Nanobody design against an NAD-dependent DNA ligase adenylation domain-containing protein from Thermoactinomyces

Target sequence: MTKYKLTPLERIEALRRNILIHSCLYYVLDSPIWDDATYDAKARELAELQRKYPEEAKRGVYAEEFADFSESVTGFNLPIRGEWVVNKALYLRRLHDEKIKGGRADET

Starting nanobody, numbered sequentially along the chain: QVQLQESGGGLVQAGGSLRLSCTYSGQISGIIYVGWFRQAPGKERETVATIEKLGGGAQYADAVKGRFTISRDNAKDTVYLEMNSLKPEDTAVYYCASARALGNGGTEYNWGQGTQVTVSS

Computed backbone of the complex, before any changes:
């Protein structure tokens, strides 16, 4: 049985999107879903992937904005206020709130 | 708003070490960074070191690079400043402060009451 495996570029792009969305949840919407440790781990993973795959790091969505990204770079100055990012963050917040109402209230 | 409380100040001889702590509370989501600032008598307040709450990136004033270390413990909502090789010119009131993002795009700054550090020759 073969599982689909993301390419390095796909992994990088997914992490870029998630960093933007969760930075928006934290900085713009005051409604974080990831705790600080999870955020830091995802930022570290993205930084390591971009160093390991420098050709892929130059490509894909948000490549310019993440060109100098490291695990210590603030998400605050990334493009976290764009319409797509905000809409995805709002959608995730709604889903998270519904999970808490639906019997998982221990996740706040 | 964010409330900040400093501790650990005191009198120390030149060449000595001191560790400051800053515990913050209140509306802490959205904090961009927490930092240490200092003001000596007759001088303007200056940045000493800052650390990003997410990611942990740290920045230092040139005057303290290599001697001071800022660190964070987000599980305890605390930021530390380890000060080594202290000099009389490090004498100042040290303030902890936070920058927090507001939903409207602005930034809210909050300050602690300060803790005195005195370095004798």
């Amino acid at each position: 049985m073969t599982k689909y495996k993301l390419t390095p570029l796909e992994r990088i792009e997914a992490l870029r999107r998630n960093i933007l969305i969760h930075s928006c949840l934290y900085y713009v919407l005051d409604s974080p879903i990831w705790d600080d440790a999870t955020y830091d781990a995802k930022a570290r993973e993205l930084a390591e992937l971009q160093r390991k795959y420098p050709e892929e790091a130059k490509r894909g969505v948000y490549a310019e904005e993440f060109a100098d990204f490291s695990e210590s770079v603030t998400g605050f100055n990334l493009p976290i206020r764009g319409e797509w990012v905000v809409n995805k963050a709002l959608y995730l917040r709604r889903l998270h709130d519904e999970k808490i109402k639906g019997g998982r209230a221990d996740e706040t | 708003q964010v409330q900040l409380q400093e501790s650990g100040g005191g009198l120390v001889q030149a060449g000595g070490s001191l560790r400051l702590s800053c515990t913050y509370s209140g509306q802490i989501s959205g904090i961009i960074y927490v930092g240490w600032f200092r003001q000596a008598p007759g001088k303007e307040r200056e940045t000493v070191a800052t650390i990003e709450k997410l990611g942990g990136g740290a920045q230092y004033a040139d005057a303290v690079k290599g001697r001071f270390t800022i660190s964070r413990d987000n599980a305890k909502d605390t930021v530390y400043l380890e000060m080594n090789s202290l000099k009389p010119e490090d004498t100042a009131v040290y303030y902890c402060a936070s920058a927090r993002a507001l939903g409207n795009g602005g930034t809210e700054y909050n300050w602690g009451q300060g803790t005195q550090v005195t370095v004798s020759s």

All structures here are models, and every effect on binding is a prediction drawn from them, not a measurement.

Mutant 1. Lys53→Leu, in CDR2, ranked far worse than the starting design, which remained the template. The lysine had formed a salt bridge with target Asp36 and a hydrogen bond to target Tyr26. Leucine's side chain can make neither, which may explain why the mutant could not be placed reliably on the target.

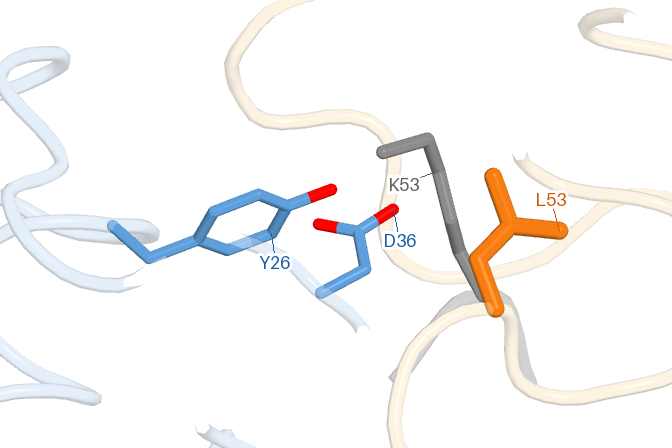
Lys53→Leu overlaid on the template's pose near target Tyr26 and Asp36, with the old side chain gray, the new one orange and target residues blue. Only one of the repeated predictions is pictured each time, with dashes for its possible hydrogen bonds; a bond that most other predictions lack is treated as absent in the text.

Mutant 2. Ala101→Phe, in CDR3, was strongly disfavored by the calculation. The alanine had rested against target Tyr27 and Phe76, whereas the mutant had no dependable binding mode. An aromatic ring can pair well with other rings, but here there was probably room for little more than a methyl group.

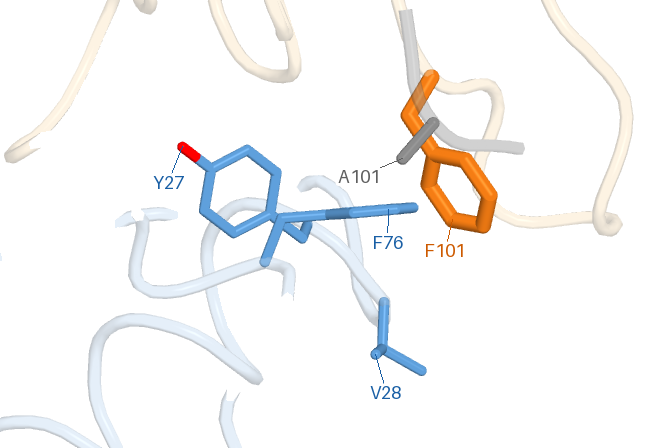
Ala101→Phe beside target Tyr27, Val28 and Phe76.

Mutant 3. With Leu54→Ile, in CDR2, predicted binding was much weaker. The leucine had nestled among target Tyr26, Tyr27, Asp36 and Tyr39, and with isoleucine the model found no convincing arrangement. The two residues are equally large and similarly hydrophobic, but isoleucine branches closer to the backbone, so this site appeared to be sensitive to shape.

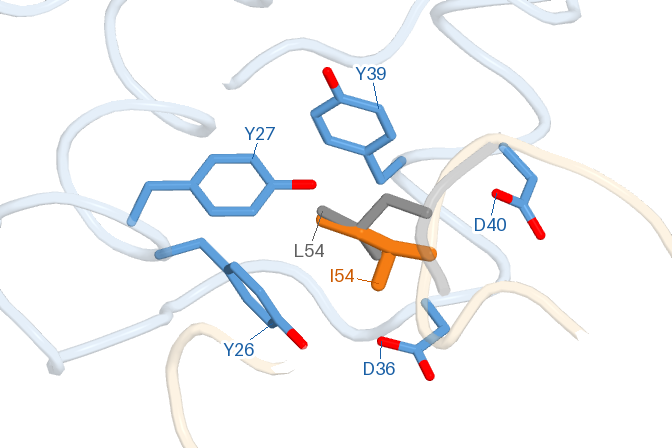
Leu54→Ile with target Tyr26, Tyr27, Asp36, Tyr39 and Asp40.

Mutant 4. Leu54→Tyr was predicted to be very harmful. Leucine's fit against the target's tyrosines and Asp36 gave way to an uncertain complex. A long, flat ring with a polar tip was presumably a poor match for the space that leucine filled.

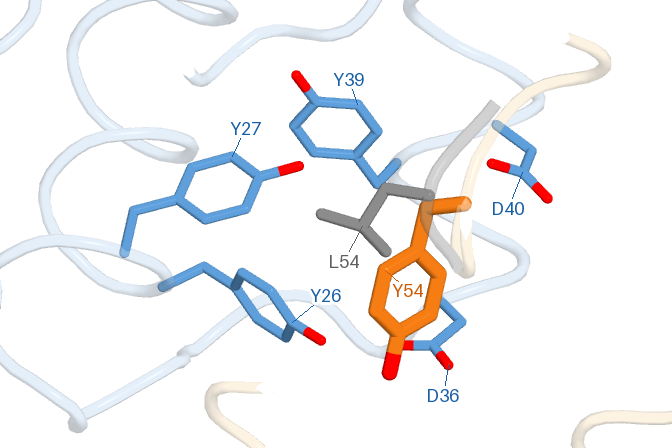
Leu54→Tyr overlaid on the template's pose, with target Tyr26, Tyr27, Asp36, Tyr39 and Asp40.

Mutant 5. Ile32→Leu, in CDR1, ranked worse than the template. Both side chains lay against target Tyr27 and Phe76, so the contacts alone did not explain the drop. Isoleucine's branching may have suited this aromatic surface, or the conformation of the loop, more closely.

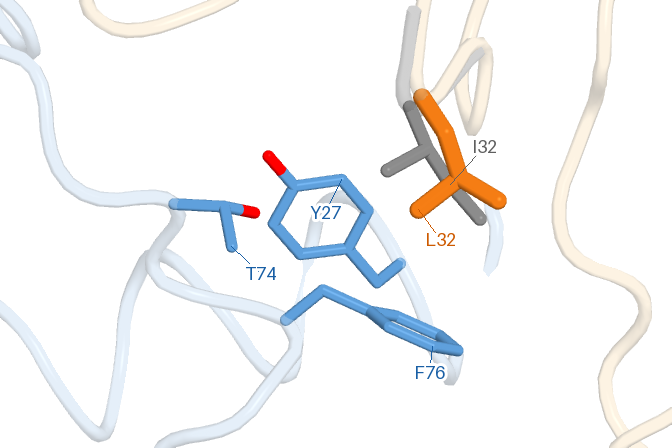
Ile32→Leu near target Tyr27, Thr74 and Phe76.

Mutant 6. Glu52→Leu, in CDR2, was favored by the calculation and became the new template. The glutamate had leaned on target Thr74 without forming a salt bridge or hydrogen bond to the target. Leucine kept that contact and also reached Ser72 in the same target loop. Burying an unpaired charge is costly, so a nonpolar side chain plausibly suited the spot better.

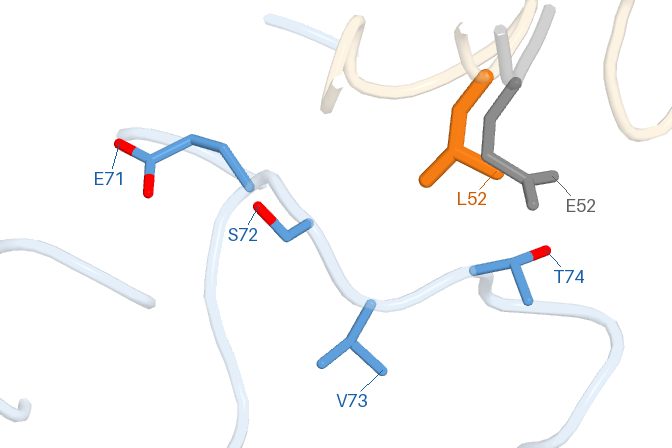
Glu52→Leu beside target Glu71, Ser72, Val73 and Thr74.

Mutant 7. Leu54→Pro, made on the Leu52 template, ranked far worse. Proline still touched target Tyr26 and Tyr39 but lost leucine's contacts with Tyr27 and Asp36. The hydrogen bonds from binder Lys53 to target Tyr26 and from binder Asn74 to target Asp36 also disappeared. The short, rigid ring probably both underfilled the site and disturbed the binder residues around it.

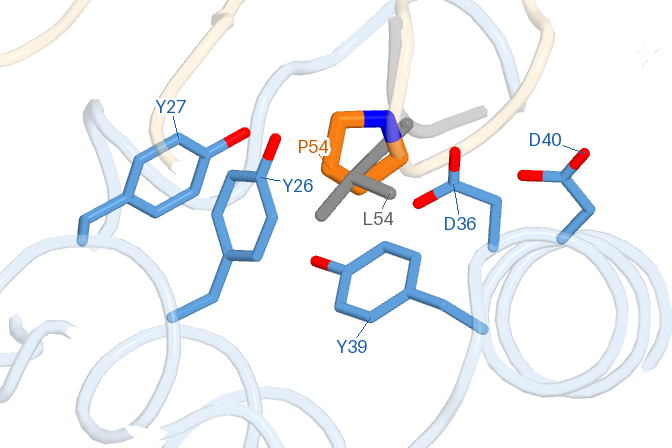
Leu54→Pro with target Tyr26, Tyr27, Asp36, Tyr39 and Asp40.

Mutant 8. For Gly57→Pro, in CDR2, predicted binding was far weaker. The glycine's backbone had been hydrogen-bonded to the backbone of target Glu71, and the mutant had no well-defined position on the target. Proline lacks an amide hydrogen and cannot adopt many conformations open to glycine, and either difference could have broken that pairing.

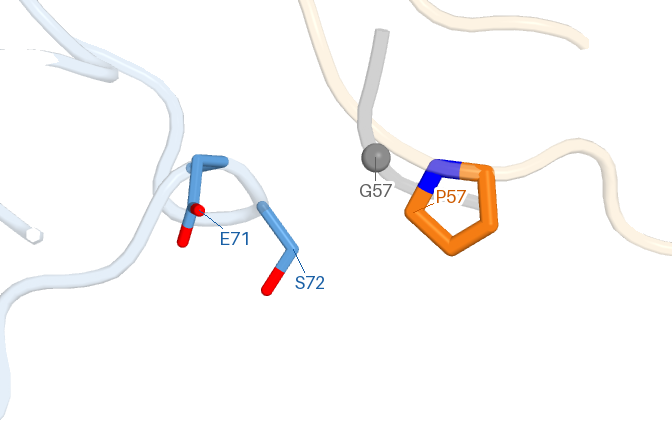
Gly57→Pro near target Glu71 and Ser72.

Mutant 9. Lys53→Met was heavily disfavored by the calculation. Methionine approximates lysine's length and flexibility but lacks the charged amino group that had engaged target Asp36 and Tyr26, and no trustworthy complex emerged. Together with the leucine mutant, this suggested that the amino group mattered and that a hydrocarbon-like chain could not replace it.

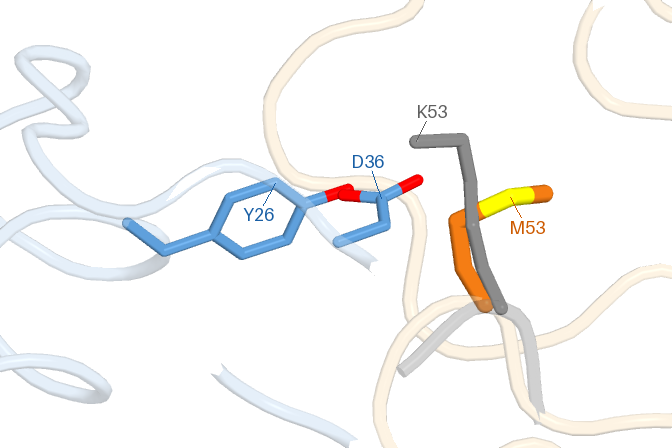
Lys53→Met with target Tyr26 and Asp36.

Mutant 10. Asn104→Ser, in CDR3, was predicted to be helpful, and it joined Leu52 in the template. The asparagine had made no consistent contact with the target, and serine only grazed target Arg81. However, the backbone of binder Leu102 gained a hydrogen bond to that arginine. The benefit may therefore have been indirect, with the smaller residue letting CDR3 settle against Arg81.

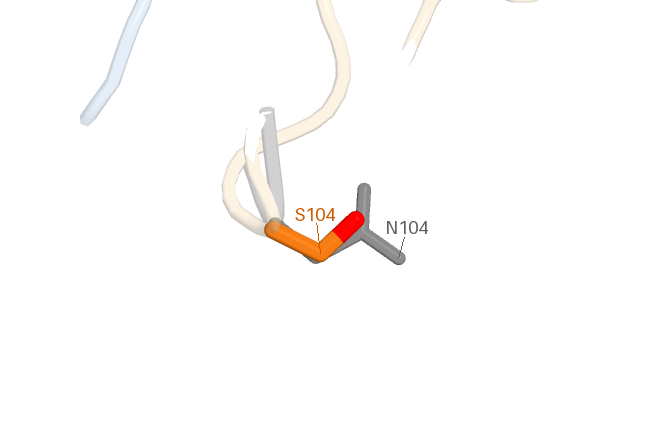
Asn104→Ser, with no target residue close enough to be drawn.

Mutant 11. Gly103→Lys, in CDR3, ranked worse than the updated template. The glycine's backbone had been hydrogen-bonded to target Arg81, whereas lysine lay against target Asp30 without forming a salt bridge. Binder Leu102 also lost its bond to Arg81, and binder Ser29 lost contact with target Pro32. Adding a side chain seemed to shift the loop, at a cost that the new contact did not repay.

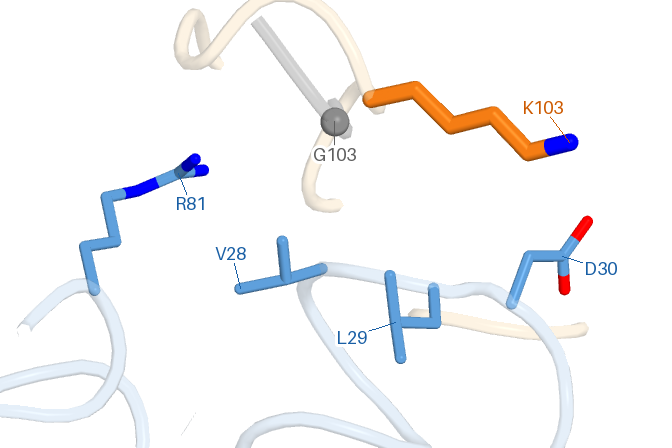
Gly103→Lys near target Val28, Leu29, Asp30 and Arg81.

Mutant 12. Ile32→Phe was predicted to be very harmful. Isoleucine had contacted both target Tyr27 and Phe76, but the larger ring kept only Tyr27, and the backbone bond from binder Leu102 to target Arg81 was lost as well. Since leucine had also fallen short here, the position appeared to need isoleucine's compact, branched shape as well as its hydrophobicity.

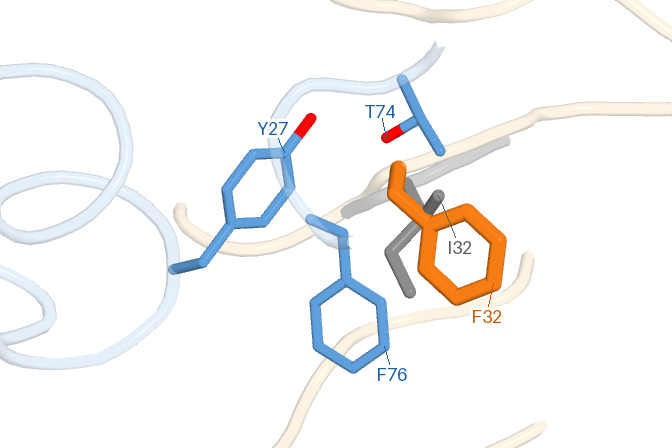
Ile32→Phe with target Tyr27, Thr74 and Phe76.

Mutant 13. Gly103→Glu gave weaker predicted binding. Although opposite in charge to target Arg81, the glutamate merely brushed it and target Val28. The backbone bonds from binder positions 102 and 103 to Arg81 were gone, as was a contact between binder Leu52 and target Val73. With both charges disfavored here, the likelier explanation was that the loop relied on glycine's small size or flexibility.

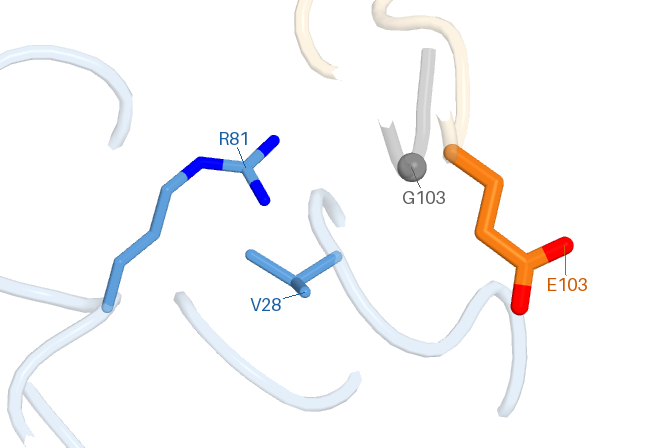
Gly103→Glu beside target Val28 and Arg81.

Mutant 14. Gly55→Leu, in CDR2, ranked better and was carried into the template alongside Leu52 and Ser104. Leucine preserved the glycine's backbone hydrogen bond to target Asp40 and added packing against target Tyr39, Asp40, Ala43 and Glu71. It apparently filled vacant space between a helix and a loop of the target. Elsewhere, binder Gly30 gained a backbone-to-backbone hydrogen bond with target Tyr26. Binder Arg72 also came close to target Arg44, a potentially repulsive pairing that did not cancel the gain.

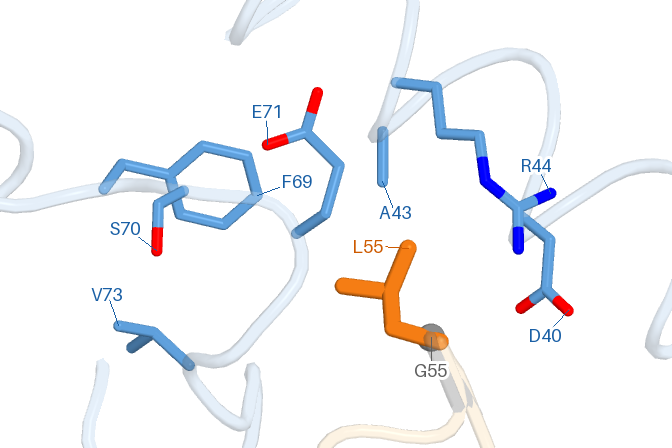
Gly55→Leu with target Asp40, Ala43, Arg44, Phe69, Ser70, Glu71 and Val73.

Mutant 15. Leu102→Ile, in CDR3, was predicted to be harmless but no real help, so the template kept leucine. Both residues hydrogen-bonded to target Arg81 through the backbone. The side chain did not pack against the target, which probably explains why changing its branching made little difference.

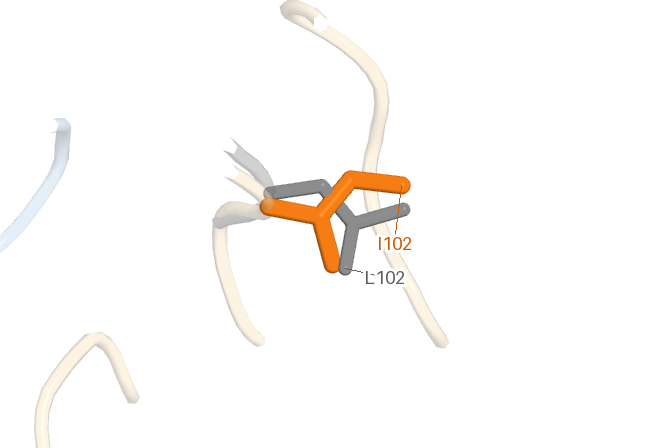
Leu102→Ile, with no target residue near enough to be shown.

Mutant 16. Leu54→Ala was strongly disfavored by the calculation. A methyl group could hardly span target Tyr26, Tyr27, Asp36 and Tyr39 as leucine had, and the placement of the nanobody became uncertain. Smaller, larger, cyclic and differently branched replacements had all ranked far worse, pointing to a close steric match with leucine.

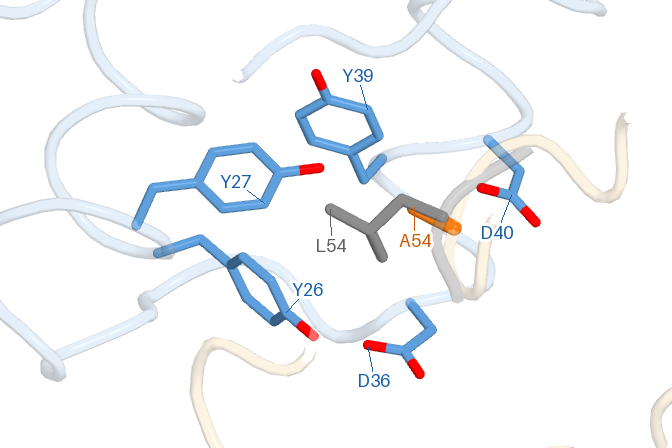
Leu54→Ala overlaid on the template's pose, with target Tyr26, Tyr27, Asp36, Tyr39 and Asp40.

The best design overall was mutant 14, carrying Glu52→Leu + Gly55→Leu + Asn104→Ser. It ranked far better than the starting nanobody, and its interface was modeled with confidence.

Final sequence: QVQLQESGGGLVQAGGSLRLSCTYSGQISGIIYVGWFRQAPGKERETVATILKLLGGAQYADAVKGRFTISRDNAKDTVYLEMNSLKPEDTAVYYCASARALGSGGTEYNWGQGTQVTVSS

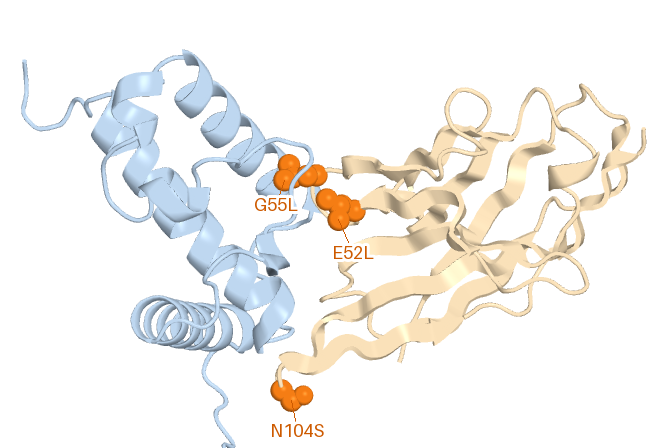
The final complex, with the target pale blue, the binder pale orange and the side chains that differ from the start as orange spheres.

Against this target, the predictions favored closely fitted aliphatic side chains on its aromatic surface, supported by specific polar contacts. Binder Leu54 sat among target Tyr26, Tyr27, Asp36 and Tyr39, while binder Ile32 and the small Ala101 covered target Tyr27 and Phe76. Binder Lys53 supplied a positive charge for target Asp36 and a hydrogen bond to Tyr26. Packing improved with leucine at binder position 55, between the target's helix and Glu71, and at position 52, which lay against target Val73 and Thr74 in the final model. In CDR3, Gly103 and a small serine at 104 were favored, probably because they let the backbone reach target Arg81, while position 102 accepted leucine or isoleucine.

Other contacts in the final model were not tested by substitution. Binder Ser29 met target Asp30 and Pro32, and the backbones of binder Gly30 and Ile31 bonded to target Tyr26. From the framework, Arg72 formed a salt bridge with target Asp40, and Asn74 a hydrogen bond to target Asp36.

On the binder, the predictions argued against aromatic rings at 32, 54 or 101, nonpolar replacements for Lys53, proline at 54 or 57, and charged side chains at 103. Even exchanging leucine and isoleucine was disfavored at 32 and 54, where the side chain met the target directly.